# Designing a nanobody against a thioesterase

Thioesterase target: MSPRKSTTQAKLAEAPVANEATGTADATSKGGSDAALFVATLDVRWRDLDAFNHVNNANYLTYLEEARLQWLKGVREWFSETAMPVLAASTLNYRQSIAWPASLHIELRRERLGNSSITLAHRIVDADDTSRLYCDGHVVLVWMNPITGKPVSLPEAIRVAANEHKSD

Starting nanobody, numbered sequentially like the target: QVQLVQSGGGLVQAGGSLRLSCAASVRISSLISMGWYRQAPGKQRELVADIFKTGSTFYADSGKGRFTISRDNAKNTVYLQMNRLKPEDTAVYYCHAIRRSGPYTDAWGQGTQVTVSS

All structures and binding effects described here come from computation rather than laboratory measurement.

## CDR3 and the contact with target Lys73

Trial 1. What happens when the binder's CDR3 receives both Tyr104→Trp and Asp106→Met?

Prediction: The variant is expected to be a stronger binder and becomes the incumbent, the best design so far. Trp104 keeps tyrosine's hydrogen bond to target Glu65 and its packing against Glu65, Leu69, Trp78 and Pro85, while also reaching Leu72. Asp106 lay against target Phe79; Met106 adds Trp78 and Met84. Larger nonpolar side chains plausibly suit this greasy patch, though neither replacement can be credited alone.

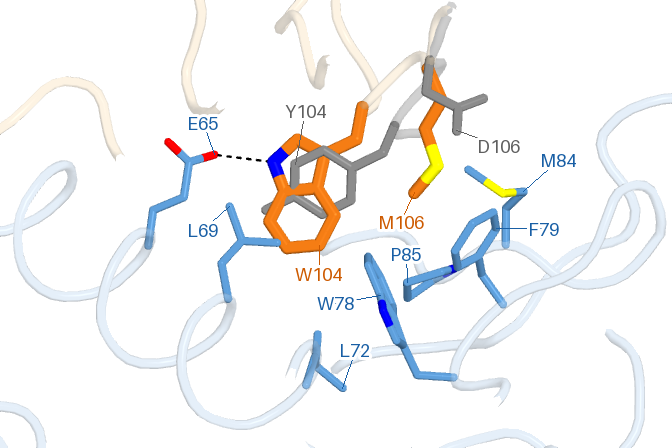
Tyr104→Trp and Asp106→Met, with old side chains gray, new ones orange, and target residues including Glu65, Leu72, Trp78 and Met84 blue. These views use one predicted model apiece and draw its polar contacts as dashes; the text counts only contacts that most of the models share.

Trial 2. How does the binder respond to a charge reversal in CDR2, Asp50→Lys?

Prediction: Binding is predicted to weaken sharply. Asp50 forms a salt bridge with target Lys73, whereas the variant cannot be placed reliably on the target. Setting one positive charge against another probably turns attraction into repulsion.

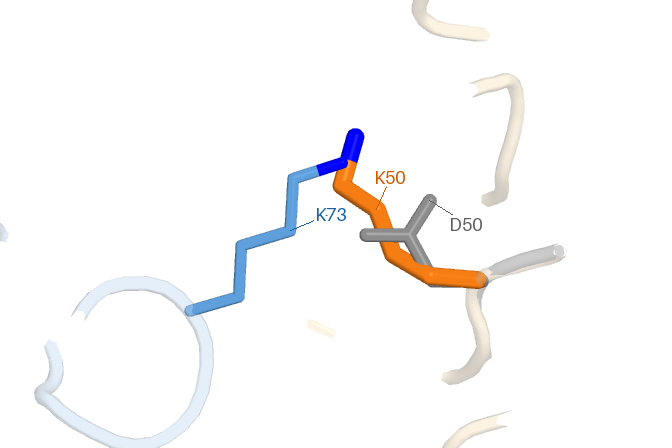
Asp50→Lys near target Lys73, with the variant laid onto the earlier pose.

Trial 3. What does Trp104→Arg do in CDR3?

Prediction: It scores below the incumbent. Arginine could in principle pair with target Glu65, but it holds no lasting contact, and the binder shifts. Tryptophan's hydrogen bond and broad packing both disappear, suggesting that this largely nonpolar site favors an aromatic ring.

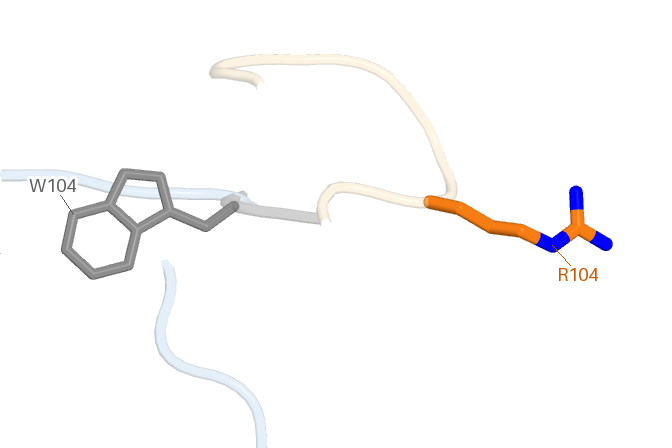
Trp104→Arg, with the old binder laid onto the new pose and no target residue close enough to draw.

## CDR1, CDR2 and the target helix

Trial 4. Ser56 in CDR2 hydrogen-bonds to target Glu66. What follows from Ser56→Arg?

Prediction: The variant underperforms in silico. Arg56 forms a salt bridge with Glu66 and leans against target Leu42, but the binder moves. Accommodating the long side chain may cost more than the charge pair returns.

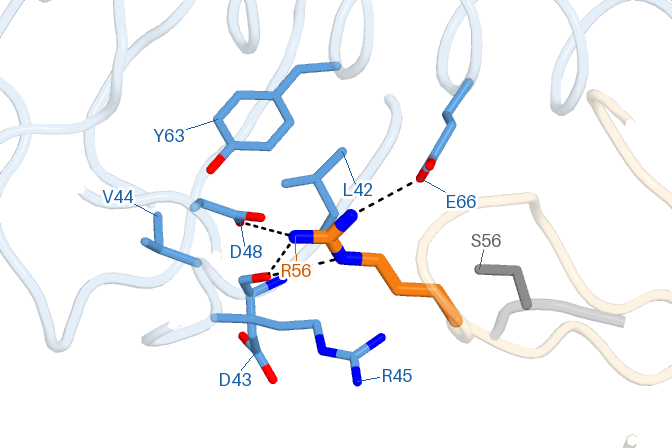
Ser56→Arg among target residues including Leu42, Arg45 and Glu66.

Trial 5. Does moving a side-chain branch matter, as in the CDR1 replacement Ile32→Leu?

Prediction: The replacement is predicted to strengthen binding and is carried forward. Ile32 rested against target Leu69, while Leu32 rests against Glu65. CDR2 adjusts too: the backbones of binder Lys53 and Thr54 gain hydrogen bonds to target Arg45 and Glu66, respectively, and binder Ser56 trades its bond to Glu66 for one to the backbone of target Thr41. The benefit may therefore come partly from how the neighboring loop settles.

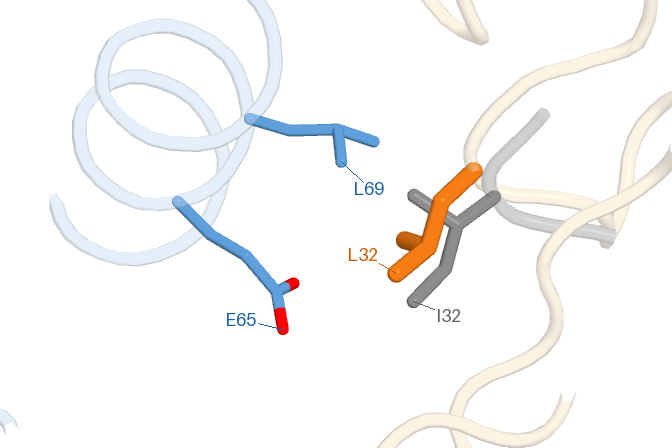
Ile32→Leu beside target Glu65 and Leu69.

Trial 6. What if the binder's position 50 becomes nonpolar, through Asp50→Leu?

Prediction: This scores far below the incumbent, and no dependable binding arrangement emerges. Leucine is roughly aspartate's size but cannot form its salt bridge with target Lys73. Together with the lysine variant, this suggests that the negative charge itself matters.

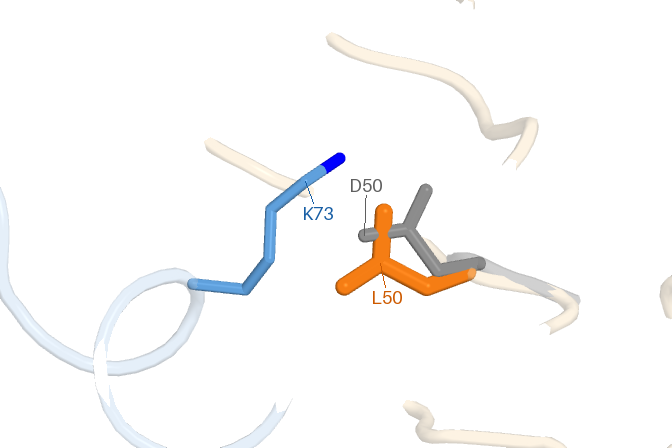
Asp50→Leu near target Lys73, with the variant laid onto the earlier pose.

Trial 7. How does CDR2 fare with Phe52→Gln?

Prediction: The variant is expected to be a much weaker binder. Phe52 lies across target Glu66, Leu69 and Gln70. Glutamine retains the first two and hydrogen-bonds to the Glu66 backbone, but loses Gln70. A flexible polar chain apparently covers this helix less well than a flat ring.

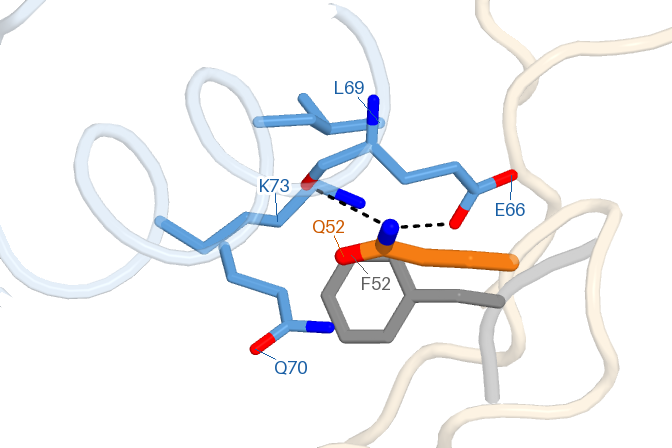
Phe52→Gln with target Glu66, Leu69, Gln70 and Lys73.

Trial 8. What is the effect of removing a methyl group from CDR2 with Thr54→Ser?

Prediction: The variant outperforms the incumbent in silico and takes its place. Serine preserves threonine's backbone and side-chain hydrogen bonds to target Glu66 but gives up its packing against Leu42 and Glu66. The contacts alone do not explain the gain; perhaps the smaller residue fits with less strain.

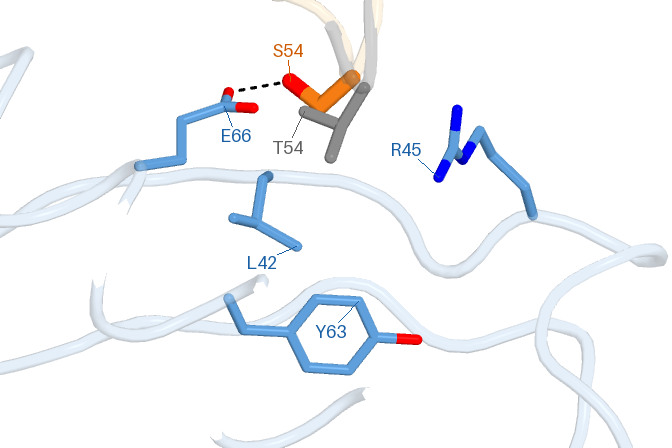
Thr54→Ser with target Leu42, Arg45, Tyr63 and Glu66.

Trial 9. What comes of enlarging the binder's ring with Phe52→Trp?

Prediction: The replacement is predicted to be strongly deleterious. In the incumbent, Phe52 touches target Glu66, Leu69, Gln70 and Lys73; with tryptophan, the binder's placement is uncertain. The larger ring may not fit, so aromatic character alone seems insufficient.

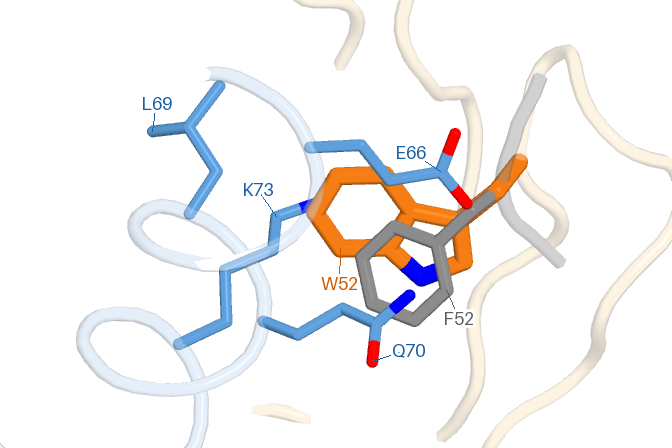
Phe52→Trp with target Glu66, Leu69, Gln70 and Lys73.

Trial 10. How do Leu32→Gly in CDR1 and Ser56→Thr in CDR2 act together?

Prediction: The pair is predicted to weaken binding greatly. Gly32 loses leucine's packing against target Glu65 and only grazes Leu69, while Thr56 maintains serine's hydrogen bond to the target Thr41 backbone. Lost bulk and added flexibility at position 32 are plausible causes, but threonine's share is unknown.

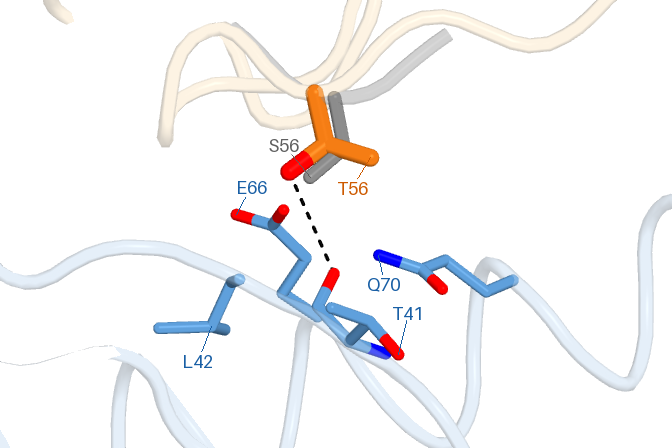
Ser56→Thr with target Thr41, Leu42, Glu66 and Gln70.

Trial 11. What results from combining Phe52→Ile and Ser54→Gly in CDR2?

Prediction: The combination scores below the incumbent. Ile52 keeps target Leu69 and Gln70 but loses Glu66 and Lys73, and Gly54 merely brushes Arg45 and Glu66 without serine's hydrogen bonds. The binder repositions, and its His96 loses a hydrogen bond to target Lys73. New contacts from binder Tyr37, Ser56 and Phe58, to target Phe79, Gln70 and Lys73 respectively, apparently do not compensate.

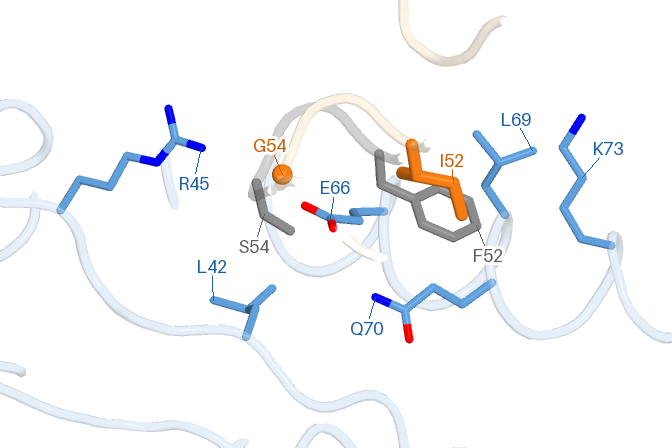
Phe52→Ile and Ser54→Gly with target residues including Arg45, Glu66, Leu69 and Gln70.

## CDR3 and its partner loops

Trial 12. What happens when CDR3 sheds side chains through Arg100→Gly and Met106→Gly?

Prediction: A weaker binder is expected. The salt bridge from Arg100 to target Glu65 dwindles to a faint touch, and Gly106 keeps none of methionine's contacts with target Trp78, Phe79 and Met84. In the shifted complex, binder Leu32 and Phe58 gain packing, but His96 loses its bond to target Lys73. Either removal, or a floppier loop, could be responsible.

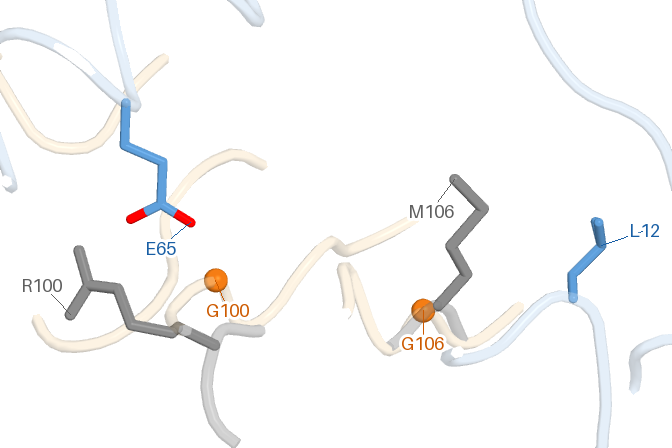
Arg100→Gly and Met106→Gly near target Leu12 and Glu65, with the old binder laid onto the new pose.

Trial 13. What does Pro103→His change in the same loop?

Prediction: The replacement is predicted to be neutral, and the incumbent stays. Although Pro103 touched target Met84 in the starting design, it has no persistent contact in the incumbent, and neither does histidine. This probably explains the tolerance.

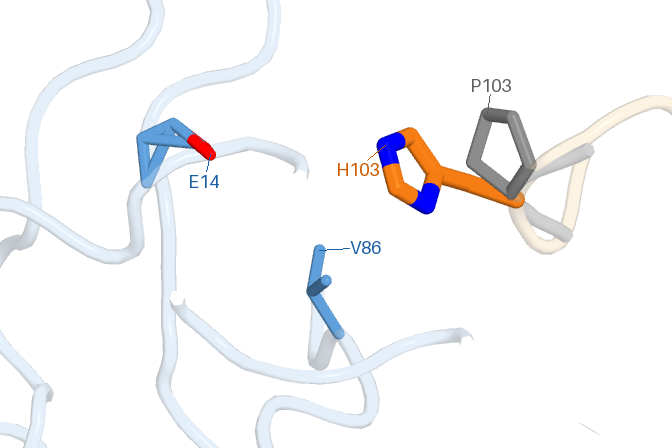
Pro103→His near target Glu14 and Val86.

Trial 14. How does the binder fare with Ser54→Gly in CDR2 plus Met106→Arg in CDR3?

Prediction: It underperforms badly in silico. Gly54 hydrogen-bonds to target Arg45 and Glu66 through its backbone but lacks serine's hydroxyl. Arg106 retains target Phe79 while losing Trp78 and Met84. As the binder shifts, its Ser56 gains a hydrogen bond to target Glu66 and its Gln44 loses one to Glu77. A charge may suit the nonpolar patch poorly, though the two effects cannot be separated.

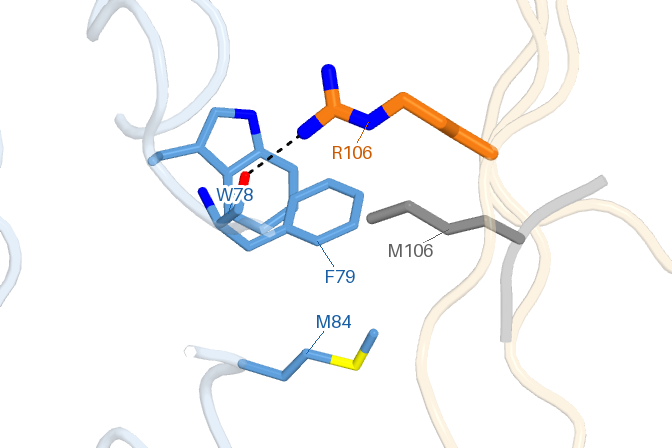
Met106→Arg with target Trp78, Phe79 and Met84.

## Around target Glu65 and Glu66

Trial 15. What does shortening the CDR1 side chain with Leu32→Ala do?

Prediction: It is predicted to weaken binding. Leucine sits against target Glu65, whereas alanine scarcely reaches Glu65 or Leu69. Since isoleucine also scores below leucine, both reach and shape seem to count here.

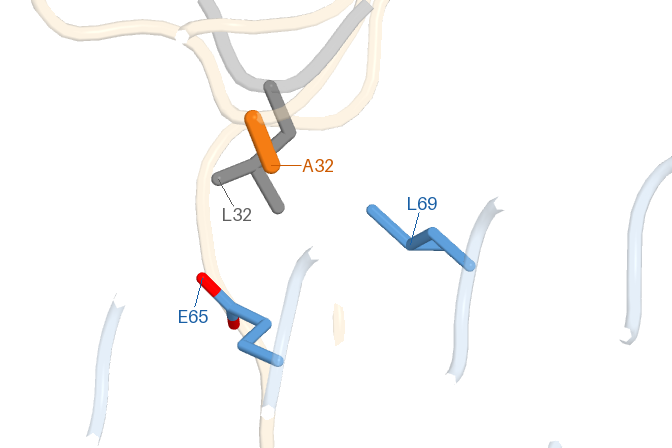
Leu32→Ala beside target Glu65 and Leu69.

Trial 16. How does an amide compare with a hydroxyl in the binder replacement Ser54→Asn?

Prediction: Asparagine scores below serine. The hydrogen bonds to target Glu66 vanish and the binder moves, leaving Asn54 only glancing contacts with target Thr41, Leu42, Arg45, Glu66 and Gln70. The longer side chain probably cannot reproduce serine's bonding geometry.

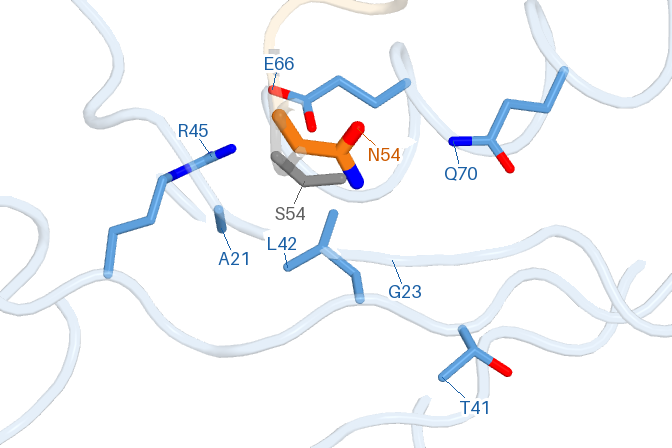
Ser54→Asn with target residues including Thr41, Leu42, Arg45, Glu66 and Gln70.

Trial 17. What follows when Asp50→Asn and Ser54→Ile enter CDR2 together?

Prediction: The pair is predicted to be strongly deleterious. Asn50 still touches target Lys73, but a neutral hydrogen bond replaces the salt bridge. Ile54 keeps the backbone bond to target Glu66 and nestles against Arg45, Thr62, Tyr63 and Glu66, yet loses the hydroxyl bond. Binder Tyr37 and Ser56 gain hydrogen bonds to target Lys73 and Glu66, respectively. The lost charge fits the earlier results at position 50, though isoleucine may also contribute.

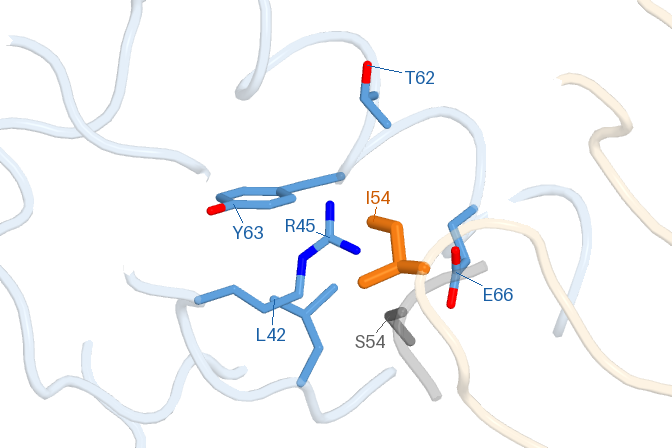
Ser54→Ile with target Leu42, Arg45, Thr62, Tyr63 and Glu66.

## The whole interface

The best design carries Ile32→Leu, Thr54→Ser, Tyr104→Trp and Asp106→Met. It is expected to be a much stronger binder than the starting nanobody, and its interface is modelled with confidence.

Final nanobody: QVQLVQSGGGLVQAGGSLRLSCAASVRISSLLSMGWYRQAPGKQRELVADIFKSGSTFYADSGKGRFTISRDNAKNTVYLQMNRLKPEDTAVYYCHAIRRSGPWTMAWGQGTQVTVSS

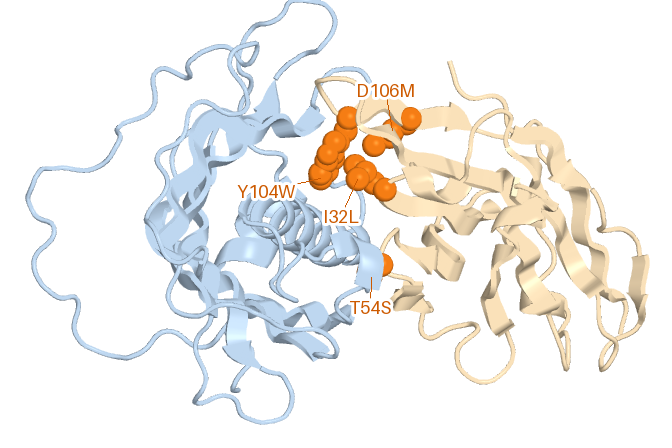
The final complex, with the target pale blue, the binder pale orange and side chains that differ from the start as orange spheres.

The predictions favor a binder that matches the charges on the target helix from Glu65 to Lys73 and covers its nonpolar surface. Target Lys73 calls for the negative charge of binder Asp50, supported by hydrogen bonds from Ser33 and His96. Beside it, binder position 52 favors phenylalanine across target Glu66, Leu69, Gln70 and Lys73. Small hydroxyl side chains suit the rest of CDR2, with Ser54 bonding to target Glu66 and Ser56 to the target Thr41 backbone.

Target Glu65 is met by packing from binder Leu32, a salt bridge from Arg100 and a hydrogen bond from Trp104. The target's nonpolar patch of Leu69, Leu72, Trp78, Phe79, Met84 and Pro85 favors the hydrophobic bulk of binder Trp104 and Met106, alongside Ile98. Binder position 103 tolerates histidine.

In the binder, the predictions argue against removing the charge at 50, exchanging phenylalanine at 52 for a polar or larger residue, shrinking 32, enlarging 54, or placing arginine at 56 or 104. Glycine at contact positions and arginine at 106 also look unfavorable, though they appear only in paired replacements.